A helical surface that mixes positive and negative charges with a few hydrophobic side chains poses a chemical problem: a binder has to cover the nonpolar patches while accommodating the charges around them. Here that surface belongs to a HEPN domain-containing protein from Acinetobacter.

The target sequence, possibly one domain of the protein, is: MSAQDVLTYCREMLSKPSSIEHMQSRNIVSRAYYFTYYECINHVEKRLGWDETTTKGGVHTRALSRLLDKTYADIQKQEDAALIYNRINNLKKLRVRADYKLDSNISRTTAEYCVAEAEKISFDLASL

The starting design, a 64-residue minibinder, is: NPYAREIYLLKRMIKAAYASQQNIKDIVLSGKVDGGISDELLRISMAIQKVIDAKKRIIARLSQ

The two are predicted to dock like this:
Amino acid sequence: MSAQDVLTYCREMLSKPSSIEHMQSRNIVSRAYYFTYYECINHVEKRLGWDETTTKGGVHTRALSRLLDKTYADIQKQEDAALIYNRINNLKKLRVRADYKLDSNISRTTAEYCVAEAEKISFDLASL
Amino acid sequence: NPYAREIYLLKRMIKAAYASQQNIKDIVLSGKVDGGISDELLRISMAIQKVIDAKKRIIARLSQ
């Protein structure tokens, strides 16, 4: 299963009209975040290699923090990477809400936003 | 580049647009606004993204 298969799945699930699909919106938010995480890992592996991070934290935090490494020679690319990091981290916060805060409401609009944002993040990563 | 000033201004506008998107995300992530307001704000953020994308296309054309 490729990362693109995850995005395709999210778009297919978003096309379904249903008020009983609140757990589906949560699943979409979670999967959209994981899509951006895997896209980030693919970018980092191609550019920086896996074994050169000094950032503390869990696996996701360490992988995402590689976008903040100053190995990009171009200052514009360093700024673009930092922006992408913040955007992915915002999706991570929504994923935490979707996965662990069952009392919170996750709307269809939130799921739609997460999928659209994930697609833009993937495109922006490819431009680094 | 004969369009250096125009490209600079467009890039500055894009930075301000990203800052606006971040403020929207902070409001949504605060959990303090109801779901109707949150949805409206996220739709605004998506609309801002369309404007950002258009400005990036203009910059690309002016940079050739």

All structures here are computer-generated, and the effects on binding are predicted from them rather than measured. The binder meets the target with two helices, the first making contacts from Lys15 to Leu29 and the second from Asp39 to Lys56. Each variant is built on the running best and compared with it.

What consequence does Gly35Asp + Gln49Glu have for binding? In the binder's second helix, Gly35 has no steady target contact, while Gln49 rests against target Lys120. Predicted binding becomes stronger, and this variant becomes the running best. Asp35 hydrogen-bonds to target Asn105, and Glu49 forms salt bridges with target Arg87 and Lys120. Together these gains probably outweigh Glu49's closeness to target Glu117 and the loss of binder Lys56's bridge to target Asp124.

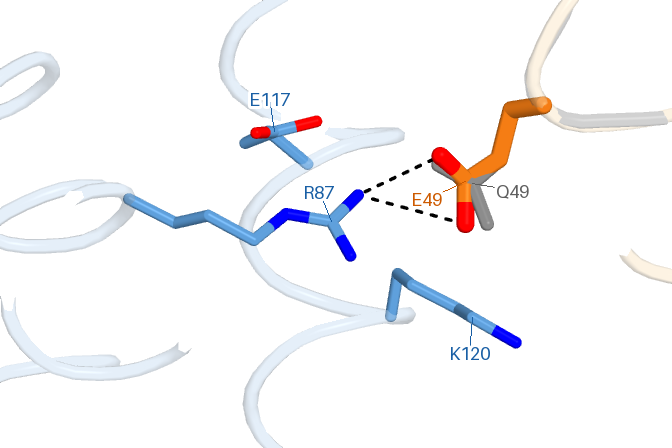
Gln49Glu is shown with the old side chain gray, the new one orange, and target Arg87, Glu117 and Lys120 blue. The close-ups each come from a single predicted structure, whose polar contacts are dashed; only those that persist from model to model count as bonds in the text.

Does Lys25His + Asp39His impair binding? Binder Lys25 touches the target's Asn90 and pairs with its Glu117, but lies near its positive Arg87. Binder Asp39 hydrogen-bonds to target Ser107 and touches Thr109. Yes, predicted binding is severely impaired. His25 hydrogen-bonds to target Asn90 and Tyr113, and His39 to target Thr109, but these apparently cannot replace the lost salt bridge, the bond to Ser107, or both.

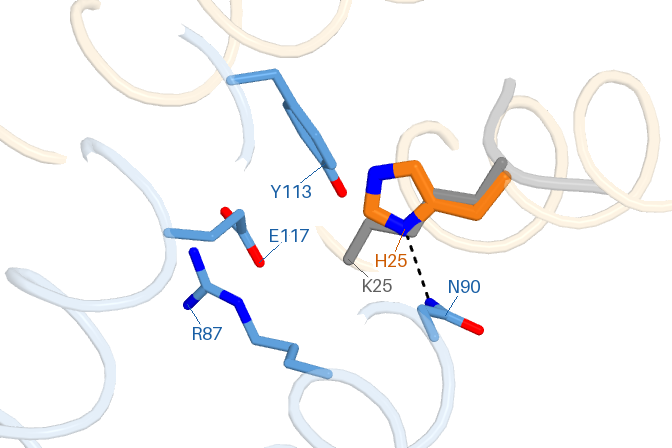
Lys25His is shown with target Arg87, Asn90, Tyr113 and Glu117.

How would you rate Asp39Gly + Ser45Tyr? Asp39 holds target Ser107 and Thr109, while Ser45 only grazes target Tyr113. It is very harmful, most likely, and no reliable bound arrangement emerges. Glycine removes a hydrogen-bonding group and can loosen a helix, while tyrosine may crowd the interface, so either could be responsible.

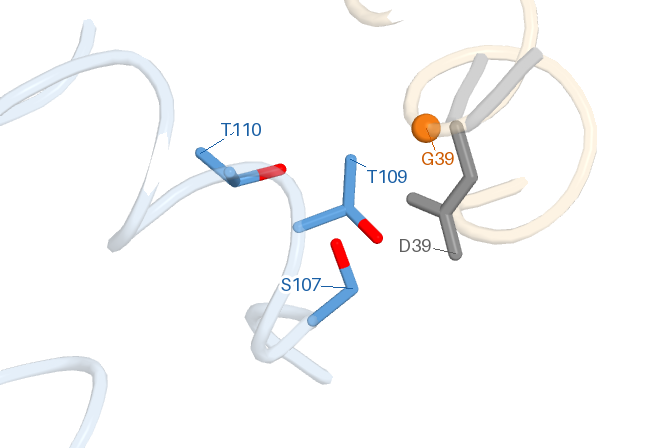
Asp39Gly is shown with target Ser107, Thr109 and Thr110.

What does Lys25Ala + Lys56Leu do to binding? Both lysines sit near like charges, Lys25 by target Arg87 and Lys56 by target Lys120, although Lys25 also pairs with target Glu117. Modelled binding strengthens, and both replacements are carried forward. Ala25 just brushes target Asn90, and Leu56 has no lasting contact, so the gain plausibly comes from relieving repulsion.

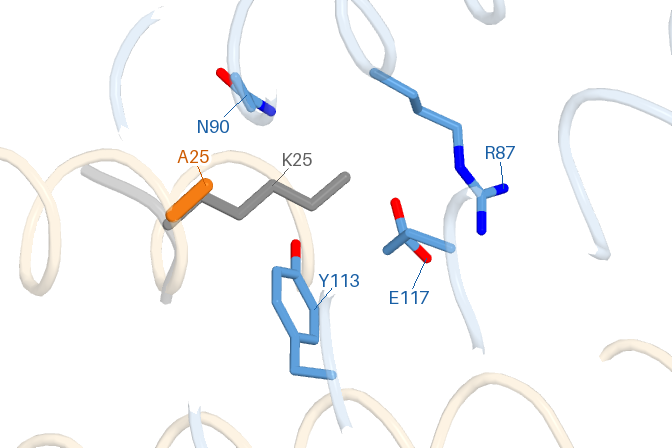
Lys25Ala is shown with target Arg87, Asn90, Tyr113 and Glu117.

Is binding impaired by Gln21Met + Leu42Tyr + Asp53Ala? Gln21 scarcely reaches target Arg87, Leu42 nestles against target Thr110 and Tyr113, and Asp53 pairs with target Lys120. Yes, the prediction is far worse, with no dependable placement of the binder. Tyrosine may be too large for leucine's space, and losing the salt bridge may add to the cost.

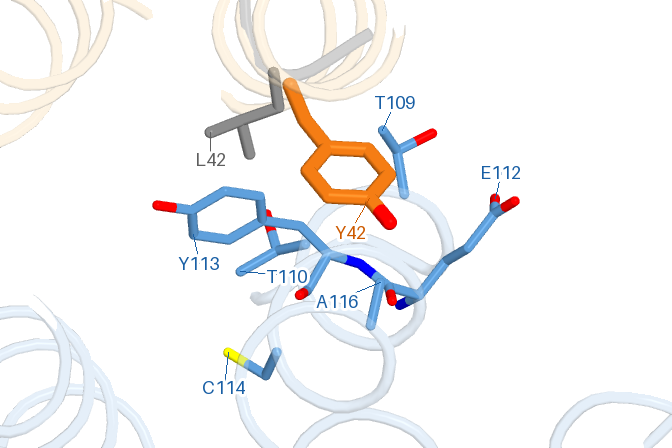
Leu42Tyr is laid onto the earlier design's pose, among target residues including Thr110, Tyr113 and Ala116.

How does Leu29His + Asp53Trp rate as a modification? Leu29 lies against target Asn90, Lys93 and Leu94, with a backbone hydrogen bond to target Arg97, while Asp53 bridges to target Lys120. It is predicted to be harmful. His29 keeps the packing but loses the backbone bond. Trp53 leans on target Glu119, Lys120 and Phe123, but the salt bridges from binder positions 49 and 53 vanish, and the new packing seems insufficient to repay them.

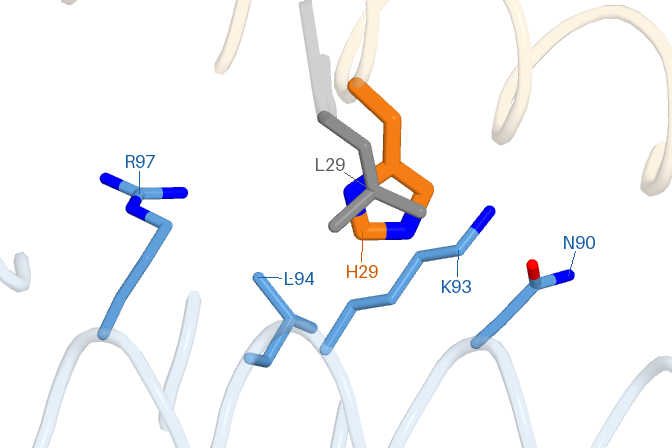
Leu29His is shown with target Asn90, Lys93, Leu94 and Arg97.

What follows from Leu10Ile + Tyr18Arg + Lys55Leu? Only Tyr18, in the first helix, has a steady partner, target Leu83. Computed binding becomes stronger, making this the running best. Arg18 still touches Leu83 and adds a salt bridge to target Asp124, while Ile10 and Leu55 stay off the interface. Arginine's long stem and charged tip may explain the gain, even though it lies near target Arg87, which loses its bridge to binder Glu49.

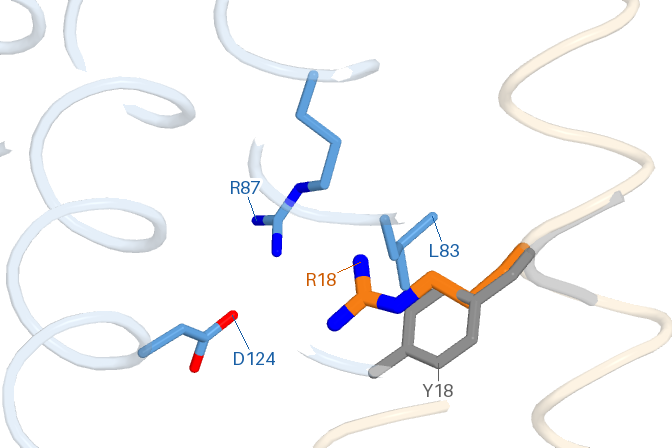
Tyr18Arg is shown with target Leu83, Arg87 and Asp124.

Does Leu9Lys + Lys15Arg + Ala25Met weaken binding? In the first helix, Leu9 has no regular partner, Lys15 pairs with target Glu79, and Ala25 now rests on target Asn90. No, predicted binding is about the same, and the running best stays. Met25 reaches target Asn90, Leu94 and Tyr113, but the binder's bridges to target Glu79 and Asp124 disappear as the one to Arg87 returns. Gains and losses may cancel.

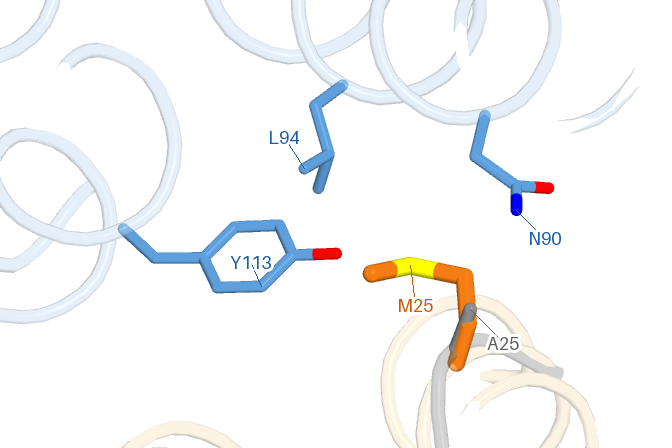
Ala25Met is shown with target Asn90, Leu94 and Tyr113.

How would you judge Leu29Tyr + Met46Leu? Leu29 fits among target Asn90, Lys93 and Leu94, and Met46 lies on target Tyr113. It is expected to be very harmful. Tyr29 retains Lys93 and the backbone bond but loses Asn90 and Leu94, suggesting that the ring fits poorly. Leu46 still meets Tyr113, though its different shape could also matter.

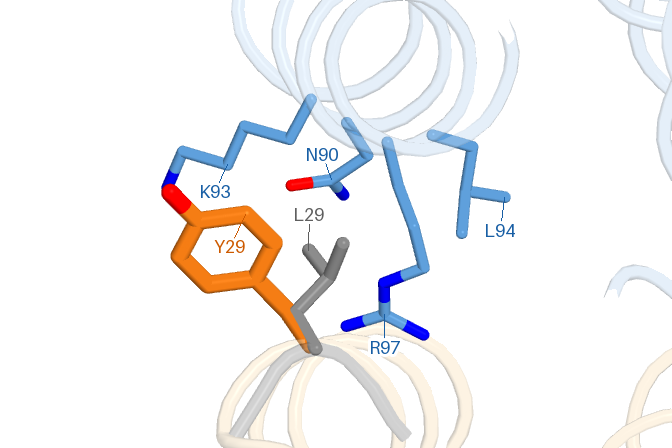
Leu29Tyr is shown with target Asn90, Lys93, Leu94 and Arg97.

What consequence does Leu29Gln + Asp35Ser have? Leu29 covers the patch around target Leu94, and Asp35 hydrogen-bonds to Asn105 in a target loop. Predicted binding becomes weaker. Gln29 keeps only target Lys93, and Ser35 hardly reaches Asn105. Glutamine is probably too polar for its patch, and serine may be too short.

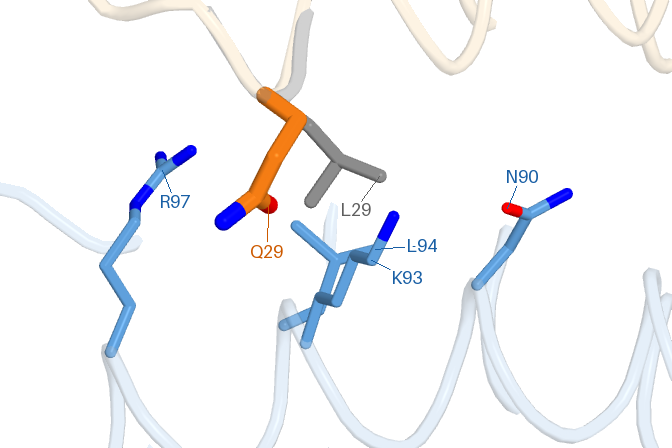
Leu29Gln is shown with target Asn90, Lys93, Leu94 and Arg97.

Does Leu42Tyr + Arg43Asn + Glu49Gln impair binding? Along the second helix, Leu42 contacts target Thr110 and Tyr113, Arg43 hydrogen-bonds to target Thr109, and Glu49 pairs with target Lys120. Yes, modelled binding suffers greatly, and no convincing complex forms. Tyrosine at 42 is again a suspect, but its effect cannot be separated from the other replacements.

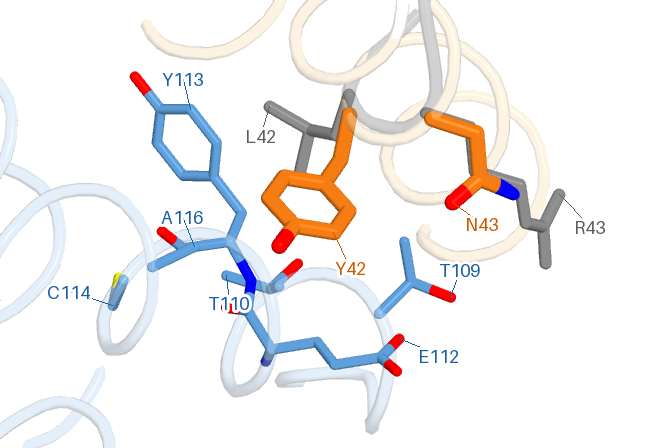
Leu42Tyr + Arg43Asn is laid onto the earlier design's pose, among target residues including Thr109, Thr110 and Tyr113.

How should Leu42Ile + Glu49Gln be rated? Leu42 sits against target Thr110 and Tyr113, while Glu49 bridges to target Lys120 near Glu117. It is harmful, most likely. Ile42 keeps both partners and adds target Thr109, while Gln49 touches Lys120 without a salt bridge, and binder Ala25 loses its packing against target Asn90. The missing charge, isoleucine's different branching, or both could explain the decline.

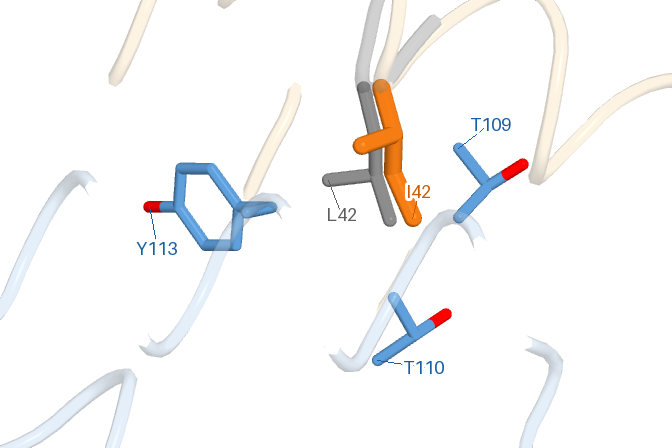
Leu42Ile is shown with target Thr109, Thr110 and Tyr113.

What happens to binding with Arg5Ile + Ile52Val? These residues, one in each helix, make no sustained contact with the target. Predicted binding is essentially unchanged, and the variant is not kept. The new side chains also stay clear, which probably explains the result, although binder Glu49 regains its bridge to target Arg87.

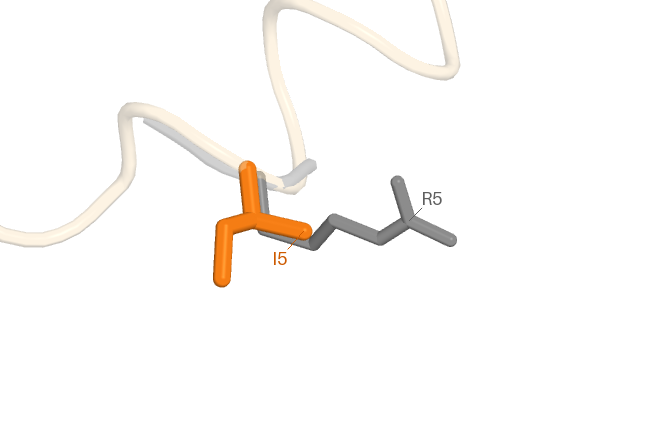
Arg5Ile is shown, with no target residue close enough to draw.

Does Arg18Pro + Asp35Thr + Arg43Phe hurt binding? Arg18 engages target Leu83 and Asp124, while Asp35 and Arg43 hydrogen-bond to target Asn105 and Thr109, respectively. Yes, computed binding is impaired. Thr35 keeps its bond, but Pro18 and Phe43 merely rest against Leu83 and Thr109. The lost polar links are likely costs, as is proline's tendency to disrupt a helix.

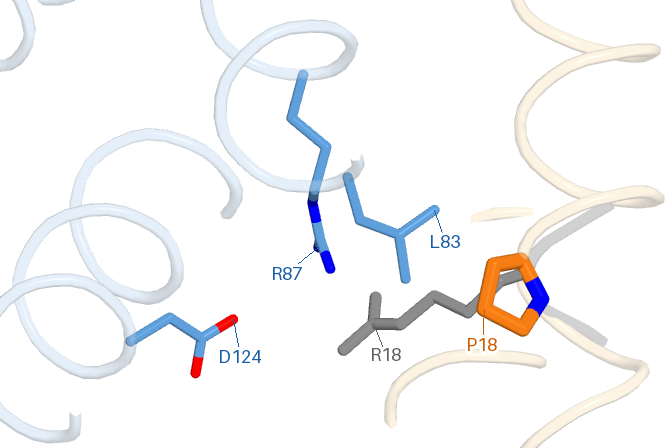
Arg18Pro is shown with target Leu83, Arg87 and Asp124.

How would you rate Lys15Ile + Leu29Phe? Lys15 pairs with target Glu79, and Leu29 contacts target Asn90, Lys93, Leu94 and Arg97. It is predicted to be very harmful. Ile15 has no steady partner, and Phe29 retains only Asn90 and Leu94. Binder Arg18, Gln22 and Ala25 lose contacts too, suggesting that the first helix sits less snugly.

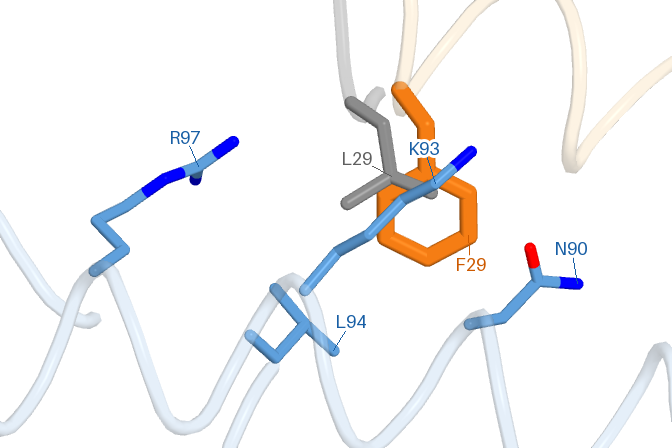
Leu29Phe is shown with target Asn90, Lys93, Leu94 and Arg97.

What effect does Asn1Met + Ala17Leu + Ile37Asp have? These residues lie at the binder's amino terminus and in its two helices, and none consistently touches the target. Modelled binding stays about level, so the running best stands. The replacements make no steady contacts either, and the return of binder Glu49's bridge to target Arg87 again brings no evident benefit.

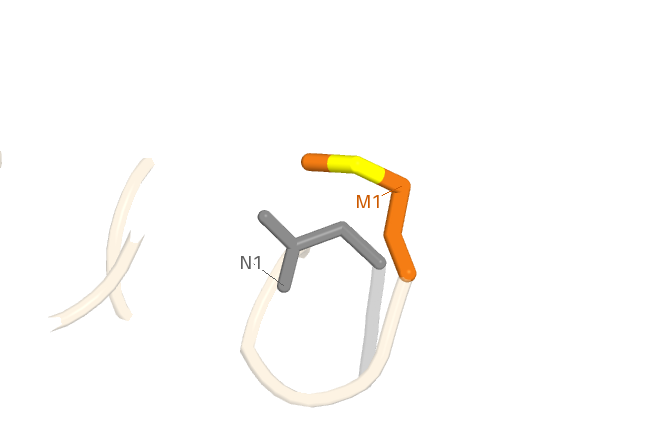
Asn1Met is shown, with no target residue near enough to draw.

Does Leu42His + Arg43Leu impair binding? Leu42 presses against target Thr110 and Tyr113, and Arg43 hydrogen-bonds to target Thr109. Yes, predicted binding is far weaker, and the binder cannot be placed with confidence. A polar ring may suit position 42 poorly, and leucine at 43 cannot form a side-chain hydrogen bond.

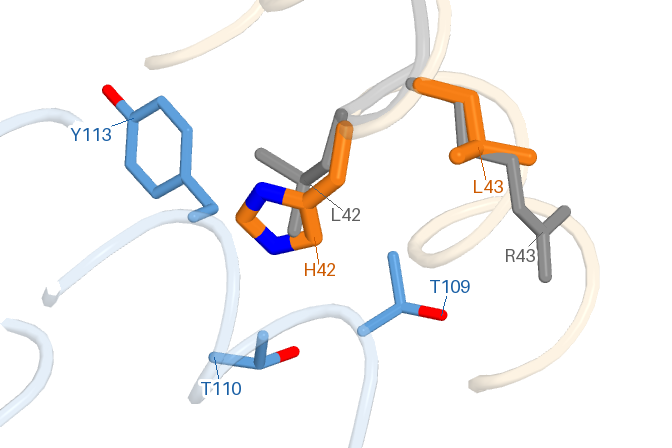
Leu42His + Arg43Leu is laid onto the earlier design's pose, beside target Thr109, Thr110 and Tyr113.

The best design overall carries Leu10Ile + Tyr18Arg + Lys25Ala + Gly35Asp + Gln49Glu + Lys55Leu + Lys56Leu. Its interface is confidently modelled, and it is predicted to bind far better than the starting design.

Its sequence is: NPYAREIYLIKRMIKAARASQQNIADIVLSGKVDDGISDELLRISMAIEKVIDALLRIIARLSQ

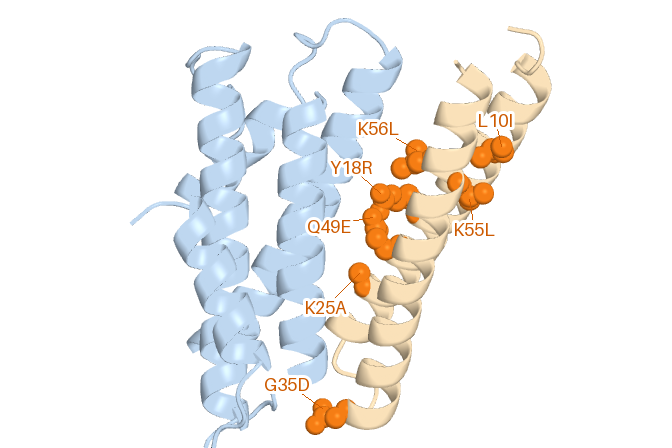
The final complex shows the target in pale blue, the binder in pale orange, and side chains that differ from the start as orange spheres.

For this target, the predictions favor medium-sized aliphatic side chains at two binder positions: Leu29 against target Asn90, Lys93 and Leu94, and Leu42 against target Thr110 and Tyr113, with binder Met46 alongside. Every variant that replaces either leucine fares worse, though each also carries other changes.

Around this core, they favor matched polar partners. On the first helix, positive Lys15 and Arg18 face target Glu79 and Asp124, and Gln22 hydrogen-bonds to target Asn90. On the second, Asp35, Asp39 and Arg43 hydrogen-bond to target Asn105, Ser107 and Thr109, while negative Glu49 and Asp53 pair with target Lys120. The predictions argue against rings or polar side chains at binder positions 29 and 42, against proline or glycine in place of helical contact residues, and against lysines at 25 and 56, where they approach the target's own positive charges.